# An antibody Fv against an ArsR family regulator

Target, an ArsR family transcriptional regulator from a Thermoproteota archaeon: MEEDKEAAEVFQALASEVRIRIVKSLKEGPKTWSELMFSLKVNPKILDESLKKLIKAGVVVKEKNKYRLTDLGDYILQIITPIAELAITVINSFLYGLTSTKKKEQSK

Starting Fv: VH: DVQLQQSGAELVRPGASVKLSCKASGYTSTNYNIHWVKQTPVHGLEWIGAIDIEDGATAYSQKFKGKATKTADKSSSTAYMELRSLTSEDSAVYYCTIQDKRETYFEYWGQGTLVTVSS VL: DIVMTQSPKSMSMSVGERVTLSCKASENIGNYLSWYQQKPEQSPKLLIYGASTRHTGVPDRFTGSGSATDFTLTLSSVQAEDLADYYCGQDLKGPYTFGAGTKLELK

Computed backbone of the complex, before any changes:
Amino acid sequence: MEEDKEAAEVFQALASEVRIRIVKSLKEGPKTWSELMFSLKVNPKILDESLKKLIKAGVVVKEKNKYRLTDLGDYILQIITPIAELAITVINSFLYGLTSTKKKEQSK
Amino acid sequence: DVQLQQSGAELVRPGASVKLSCKASGYTSTNYNIHWVKQTPVHGLEWIGAIDIEDGATAYSQKFKGKATKTADKSSSTAYMELRSLTSEDSAVYYCTIQDKRETYFEYWGQGTLVTVSS
Amino acid sequence: DIVMTQSPKSMSMSVGERVTLSCKASENIGNYLSWYQQKPEQSPKLLIYGASTRHTGVPDRFTGSGSATDFTLTLSSVQAEDLADYYCGQDLKGPYTFGAGTKLELK
């Protein structure tokens, strides 16, 4: 119950293109709020909300004036990248199979 | 009573450099960024870039990369912008303006610095 | 870059007339639009932010409206002190961009 709630919060925190971009940017090292805003070219209010959600989920931590990935955040980033790549590969293989089937049906 | 005090007018020759200053005072709240805006009759208001006085982070409009360099002195709350390799196209009024880090709009503006590039 | 298009370029008005200025964005900027007033020989002054929120000290005769790509600034009754150039600017994201301005003149 408690573990499921915590897991859901982590996945929800990463269900945003902006928040994934923040996490990927912080993989390069700790950054200040302005470094993130300027490099990601994101709206200040969206950035602030995004950082709050990432901190609440335990993905990001603020130390003094810098934000950095937690160990959980780094681990989650390592997991989601291959999952997204696998999903794209499966979709492309399915679409390739449909195309190849159509070609065989058209050629007698 | 937020104020942005900019340096005085500059009359310079082509090829020279100029360093403009913008001193912020009267703030009772937290962090802010200083933005620079160029104004000409032909192009109107053009955003040049920004600097965070606290951490030195900068942004530049693509048009002004290589033309403008921004620095800051945190202890004096002063932002600087150096314009190099000046041409007549750089003749303009240059404003500094304040953006609270949590807001999007430009709330307070300096009085402007006229730069005239004359051969 | 987000292109901001203002119209008209200029207009002449009498005191007490109602004025409507237009600003259009080349893409959806939500409500991240600000209006600035620049009187002769002065720096820009923030009038409206968030498309419709008046900045402190701005008279009630100034009203901002619109969202997404189409925005207006309305002066319900123009006063002599409203002689100025009016600029819109998008503040959704960098690079920040401004319209070319509308010059308001008295007849």
């Amino acid at each position: 119950m408690e573990e499921d709630k915590e897991a859901a919060e982590v996945f929800q925190a990463l269900a945003s293109e902006v928040r994934i971009r923040i996490v990927k940017s912080l993989k390069e090292g700790p950054k200040t709020w302005s470094e993130l805003m300027f490099s990601l070219k994101v709206n200040p209010k969206i950035l602030d909300e995004s950082l709050k959600k990432l901190i609440k989920a335990g993905v990001v931590v603020k130390e003094k004036n810098k934000y950095r990935l937690t160990d959980l955040g780094d681990y989650i980033l390592q997991i989601i990248t291959p999952i997204a790549e696998l999903a794209i590969t499966v979709i492309n293989s399915f679409l390739y199979g449909l195309t190849s089937t159509k070609k065989k049906e058209q050629s007698k | 009573d937020v104020q942005l005090q900019q340096s005085g007018a500059e009359l310079v020759r082509p090829g020279a450099s100029v360093k403009l200053s913008c001193k912020a005072s009267g703030y009772t709240s937290t962090n802010y960024n200083i933005h620079w805006v160029k104004q000409t009759p032909v192009h109107g208001l053009e955003w040049i870039g920004a600097i965070d006085i606290e951490d030195g982070a900068t942004a530049y409009s693509q048009k002004f990369k290589g033309k403008a360099t921004k620095t800051a002195d945190k202890s004096s709350s002063t932002a600087y912008m150096e314009l190099r390799s000046l041409t007549s196209e750089d003749s303009a009024v240059y404003y500094c303006t304040i953006q609270d880090k949590r807001e999007t709009y430009f709330e307070y503006w300096g009085q402007g610095t006229l730069v005239t590039v004359s051969s | 870059d987000i292109v901001m298009t203002q119209s008209p370029k200029s207009m002449s008005m009498s005191v007490g007339e109602r004025v409507t200025l237009s600003c259009k964005a080349s893409e959806n900027i939500g409500n991240y639009l600000s209006w600035y007033q620049q009187k002769p020989e002065q720096s820009p002054k923030l009038l409206i932010y968030g498309a419709s929120t008046r900045h402190t000290g701005v008279p009630d005769r100034f009203t901002g409206s619109g969202s997404a790509t189409d925005f207006t600034l309305t002066l319900s009754s123009v006063q002599a002190e409203d002689l100025a150039d009016y600029y819109c600017g998008q503040d959704l994201k960098g690079p920040y961009t401004f319209g070319a301005g509308t010059k308001l003149e008295l007849k």

HC and LC mark the binder's heavy and light chains, each numbered sequentially rather than by an antibody scheme. Every structure and binding verdict here comes from computation, not experiment.

## The site

The site spans two helical stretches of the target, W33 to F38 and P44 to E49, plus loop residues T32, K41, V42 and N43.

In the starting model, HC N33, A50, A57 and A59 surround target F38. HC N33 and D52 hydrogen-bond to target S34, and HC D55 to target T32. In CDR-H3, HC K101 lies against target W33, HC E103 forms a salt bridge with target K45, and HC T104 meets target P44. LC Y32 rests on target N43.

Each mutant is built from the running best, initially the starting Fv.

## CDR-H2 and the surroundings of target F38

The first mutant pairs HC A57V with LC Y32Q. The alanine touches target S34, E35 and F38, and the CDR-L1 tyrosine touches target N43. The pair is expected to weaken binding. No reliable bound structure emerges, so contacts cannot show which change is responsible.

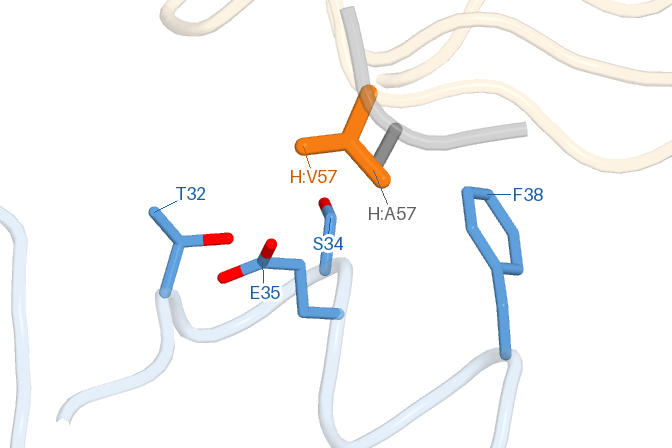
HC A57V beside target T32, S34, E35 and F38, with the old side chain gray, the new one orange and target residues blue. Only one of the repeated predictions is pictured each time, with dashes for its possible hydrogen bonds; the text follows the consensus of the predictions, so the two can differ.

HC A57K puts a long, positive side chain in place of the same alanine. Its predicted effect on binding is unfavorable. The Fv's placement becomes uncertain. Although lysine could in principle pair with target E35, it may be too large for this spot.

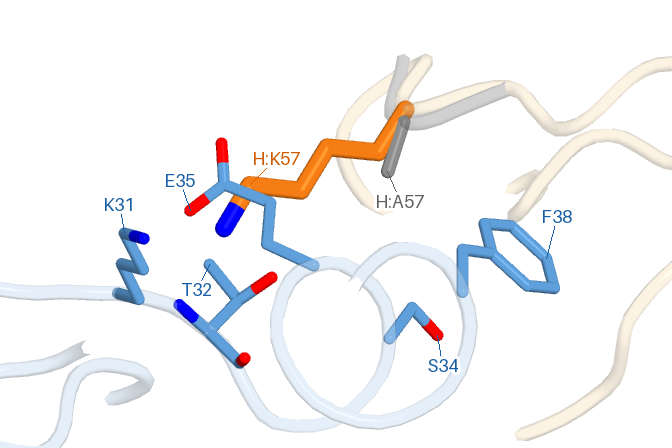
HC A57K laid onto the earlier pose, with target K31, T32, S34, E35 and F38.

Next, HC A59F comes with LC D91E/G94Y. HC A59 contacts target F38, while the two CDR-L3 residues graze target N43 and K41, respectively. This is predicted to be a worse binder. The model settles on no clear complex; all three residues grow, so crowding is plausible.

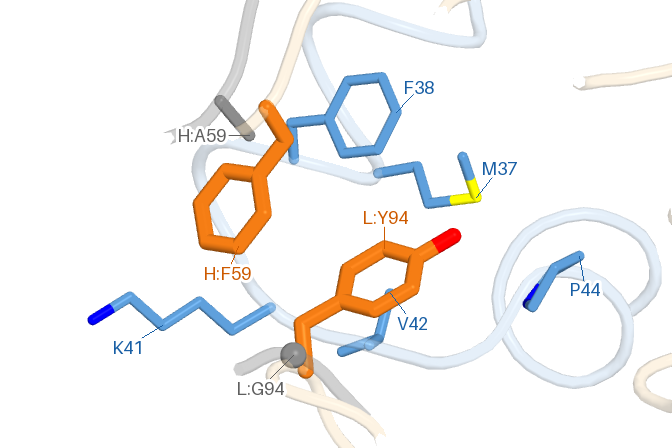
LC G94Y and HC A59F with target M37, F38, K41, V42 and P44.

HC A50D/K101E/T104Y replaces residues lying against target F38, W33 and P44, respectively. Compared with the running best, it is predicted to reduce affinity. Its geometry is unresolved. Burying carboxylates beside aromatic rings could be costly, but so could fitting in the tyrosine.

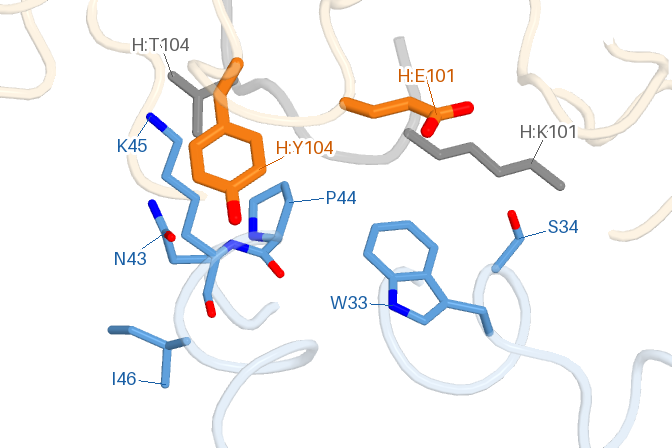
HC K101E/T104Y laid onto the earlier pose, with target W33, S34 and N43 to I46.

HC A59H changes only one alanine bordering target F38. The prediction is reduced binding. There are no dependable new contacts to inspect, but an imidazole ring may not fit where a methyl group does.

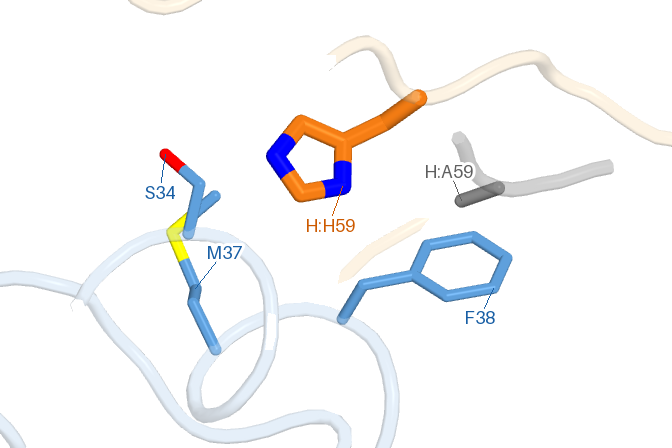
HC A59H with target S34, M37 and F38.

HC A50T with LC L92F alters another alanine against target F38 and a CDR-L3 leucine that only brushes target N43. Modelled binding is about level with the running best, and neither change is kept. The threonine still meets target F38. The phenylalanine lies against target N43 and hydrogen-bonds to it through the backbone, while HC A57 loses touch with target E35. Gains and losses may cancel.

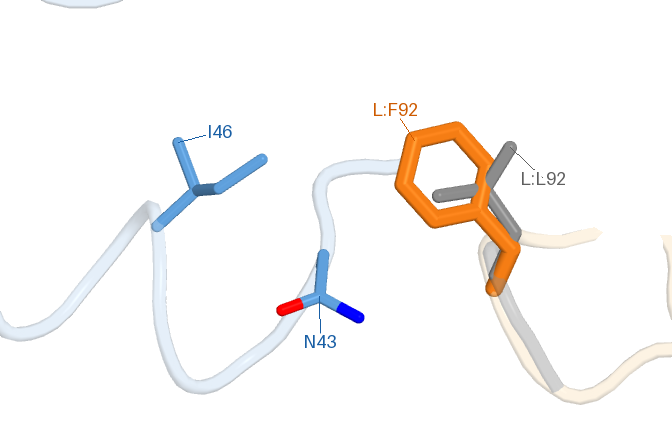
LC L92F with target N43 and I46.

HC A59F now appears alone, replacing the methyl group beside target F38. It is expected to weaken binding. Again the complex is poorly defined. Both a polar ring and a nonpolar ring fare badly here, which suggests that size is the problem.

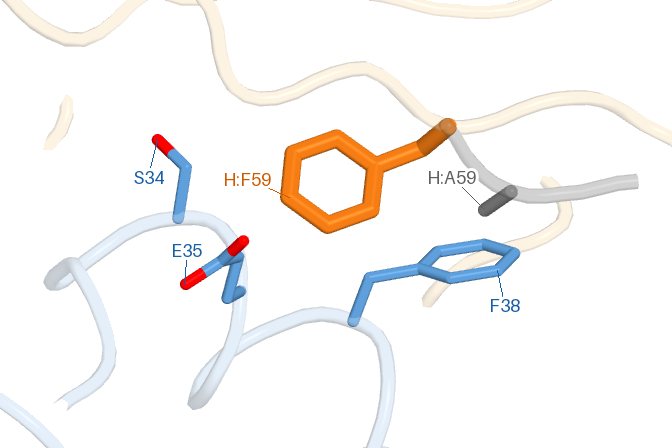
HC A59F with target S34, E35 and F38.

HC A57H introduces a ring where alanine meets target S34, E35 and F38. The computed effect is unfavorable. No trustworthy pose results; like lysine, histidine probably needs more room than the target helix leaves. The starting Fv remains the running best.

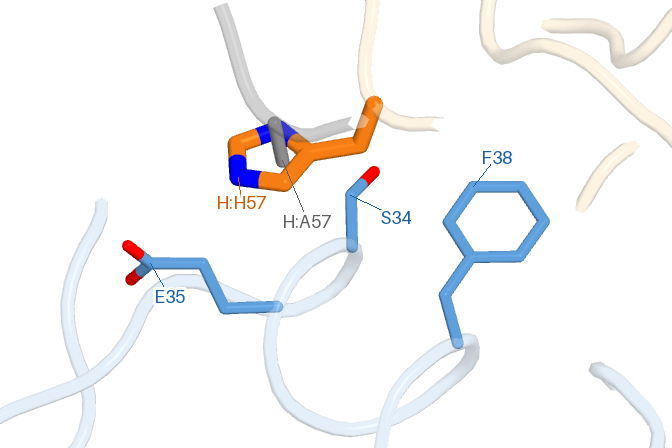
HC A57H with target S34, E35 and F38.

## CDR-L3 and its heavy-chain neighbours

LC L92Y replaces the leucine that skims target N43. This is predicted to be a better binder, and it becomes the running best. The tyrosine makes a backbone hydrogen bond to target N43 and leans on target I46. Its ring plausibly covers that hydrophobic side chain and steadies the loop. The hydroxyl's role is unclear, because phenylalanine was tried only alongside HC A50T.

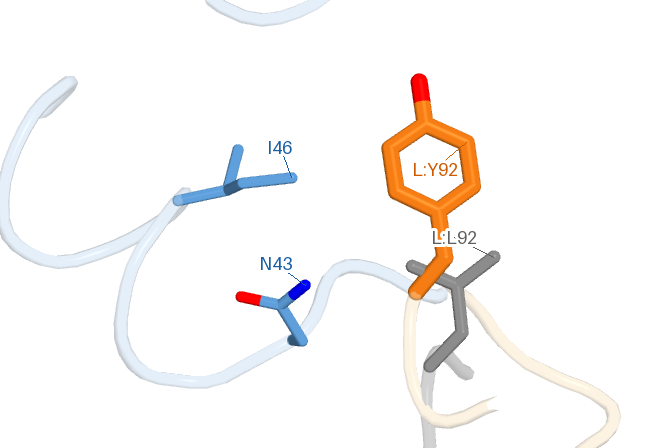
LC L92Y with target N43 and I46.

HC N33F comes with LC G94A. The CDR-H1 asparagine hydrogen-bonds to target S34 and touches target F38; in the running best, the glycine shares a backbone-to-backbone hydrogen bond with target K41. The pair is predicted to lower affinity. The phenylalanine spreads across target W33, S34, M37 and F38, and the alanine touches target K41, but both hydrogen bonds disappear. Wider contact apparently does not repay their loss.

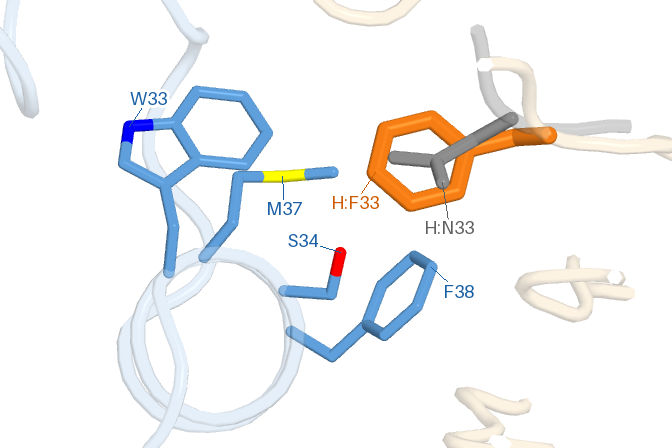
HC N33F with target W33, S34, M37 and F38.

HC A50P with LC Y96S changes an alanine against target F38 and a tyrosine in faint contact with target V42, N43 and P44. The prediction is weaker binding. Proline still meets target F38, but serine finds no stable partner. HC D52 gains contact with target F38, yet HC K101 leaves target W33, and the hydrogen bonds from HC N33 to target S34 and LC Y92 to target N43 vanish. Such scattered losses suggest a shift across the interface.

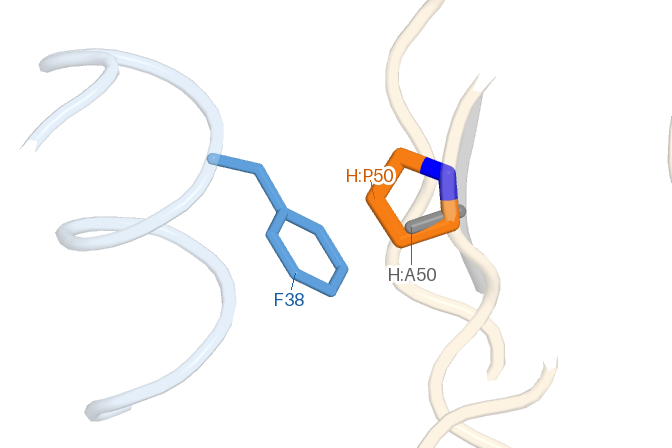
HC A50P with target F38.

LC Y96F removes just the hydroxyl from that tyrosine near target V42 to P44. Computed binding is essentially unchanged, so tyrosine stays. The phenylalanine contacts target M37, and LC Y32 picks up target K45. The hydroxyl seems dispensable.

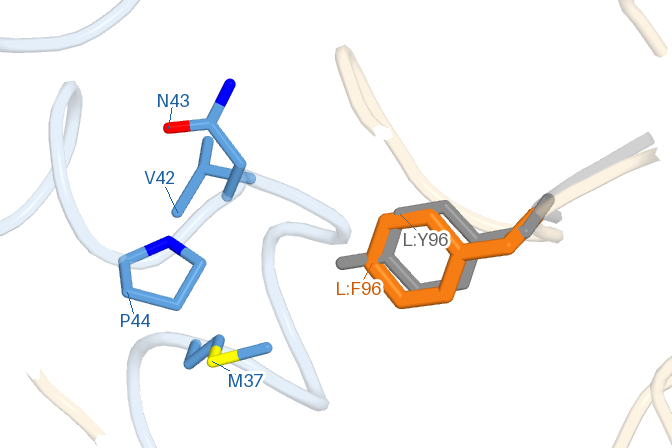
LC Y96F with target M37, V42, N43 and P44.

HC A50Y/Q99L is combined with LC K93D. HC A50 sits against target F38, HC Q99 in CDR-H3 against target P44, and LC K93 just reaches target K41. The combination is expected to weaken binding greatly. The Fv cannot be placed reliably. Tyrosine crowding target F38 is a reasonable suspect, though the other changes may contribute.

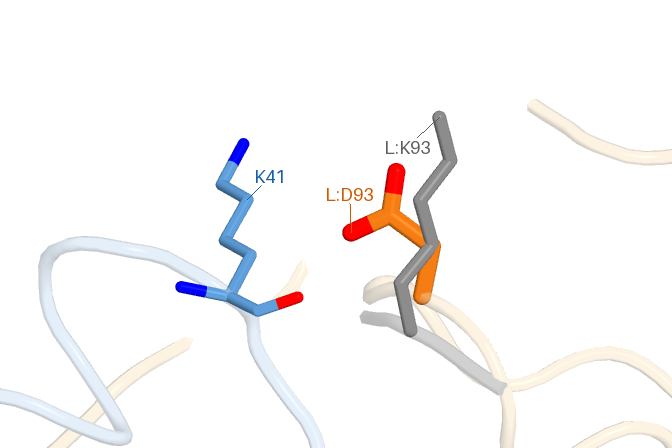
LC K93D laid onto the earlier pose, with target K41.

## Along the target helix and its adjoining loop

HC A57V returns alone, enlarging the alanine on target S34, E35 and F38. Its predicted effect is about neutral, and it is not kept. Valine holds the same partners, while LC Y32 gains target K45 and HC D55 stops packing against target T32. This tolerance hints that LC Y32Q hurt the first mutant, although that design also lacked LC L92Y.

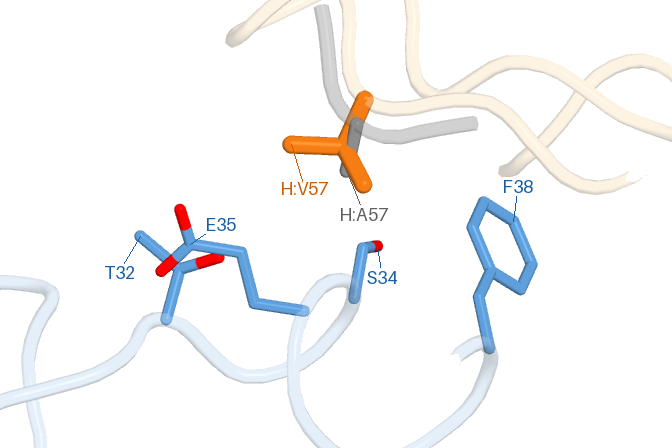
HC A57V with target T32, S34, E35 and F38.

HC A50I swaps the methyl group facing target F38 for a larger, branched hydrocarbon. This is predicted to be a far worse binder. No convincing complex forms in the model. Since the smaller threonine was tolerated alongside LC L92F, limited space is the likely explanation.

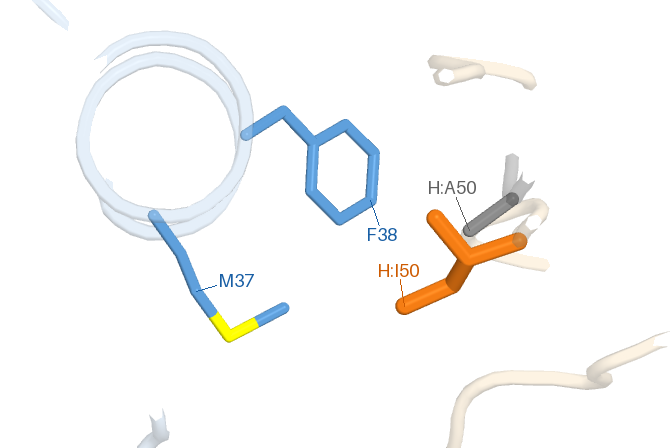
HC A50I with target M37 and F38.

HC A57V is now paired with LC G94M. The alanine touches target S34, E35 and F38, and the glycine bonds to the backbone of target K41. The pair is predicted to enhance affinity greatly, and both changes join the running best. Valine retains the alanine's partners, and HC D55 again loses its packing against target T32. Methionine preserves the backbone bond while reaching target M37, F38 and K41.

Because HC A57V alone was neutral on the same background, the gain probably comes from methionine, though it may need the valine. Its flexible side chain seems able to reach the hydrophobic patch without displacing the loop. Alanine and tyrosine at LC 94 came with other changes, so neither is a clean comparison.

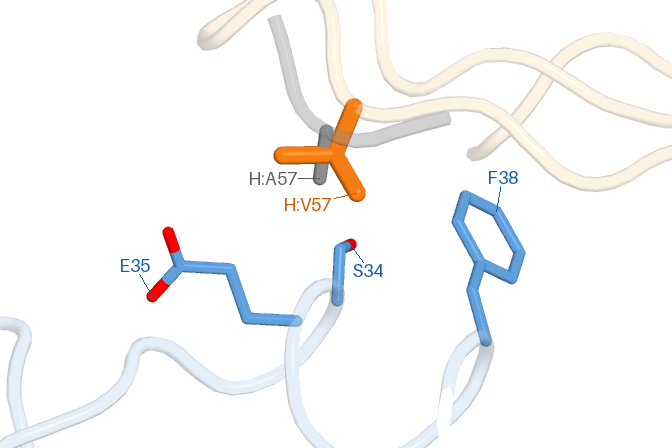
HC A57V with target S34, E35 and F38.

HC N33L/E103F comes with LC K93Q. In the running best, HC N33 touches target F38 but no longer bonds to target S34, HC E103 pairs with target K45, and LC K93 grazes target K41. The mutant is a predicted improvement, and all three changes are kept. Leucine contacts target W33, M37 and F38. Phenylalanine gives up the salt bridge and only brushes target P44, while glutamine remains marginal at target K41. Leucine's hydrophobic packing is a plausible source of the gain, especially as it has no hydrogen bond to sacrifice, unlike HC N33F earlier. No mutant isolates it, however.

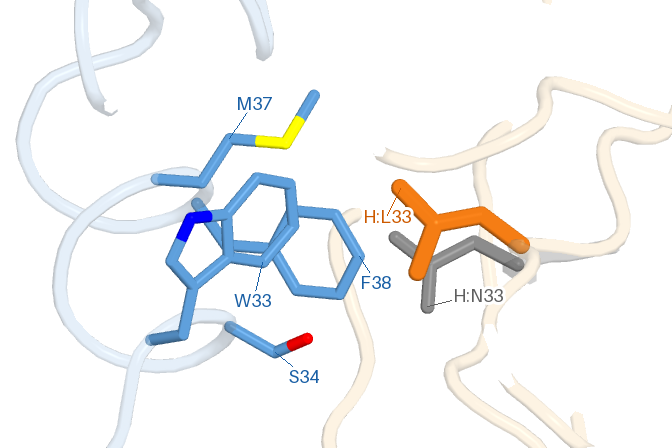
HC N33L with target W33, S34, M37 and F38.

## The whole interface

The best design carries HC N33L/A57V/E103F and LC L92Y/K93Q/G94M. It is predicted to bind far better than the start, with a confidently modelled interface.

Final Fv: VH: DVQLQQSGAELVRPGASVKLSCKASGYTSTNYLIHWVKQTPVHGLEWIGAIDIEDGVTAYSQKFKGKATKTADKSSSTAYMELRSLTSEDSAVYYCTIQDKRFTYFEYWGQGTLVTVSS VL: DIVMTQSPKSMSMSVGERVTLSCKASENIGNYLSWYQQKPEQSPKLLIYGASTRHTGVPDRFTGSGSATDFTLTLSSVQAEDLADYYCGQDYQMPYTFGAGTKLELK

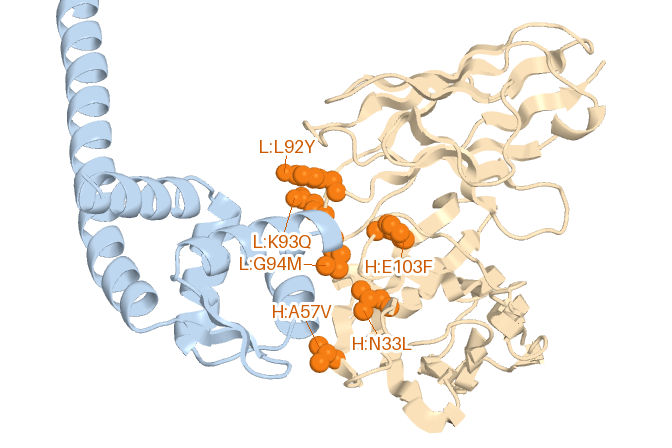
The final complex, with the target pale blue, the binder pale orange and side chains that differ from the start as orange spheres.

The predictions favor a close, mostly nonpolar enclosure for target F38: alanine at HC 50 and 59, and alanine or valine at HC 57. Longer hydrophobic side chains appear to suit positions that also reach target M37, with methionine at LC 94 and, less certainly, leucine at HC 33. Near target N43 and I46, they favor tyrosine at LC 92 and probably keeping LC Y32.

Hydrogen bonds frame this packing, from HC D52 and D55 to target S34 and T32, and from the CDR-L3 backbone to target K41 and N43. The salt bridge to target K45 appears optional, and LC 96 accepts tyrosine or phenylalanine.

The predictions argue against rings at HC 59, lysine or histidine at HC 57, bulk such as isoleucine at HC 50, and combinations that break the CDR-L3 backbone bonds.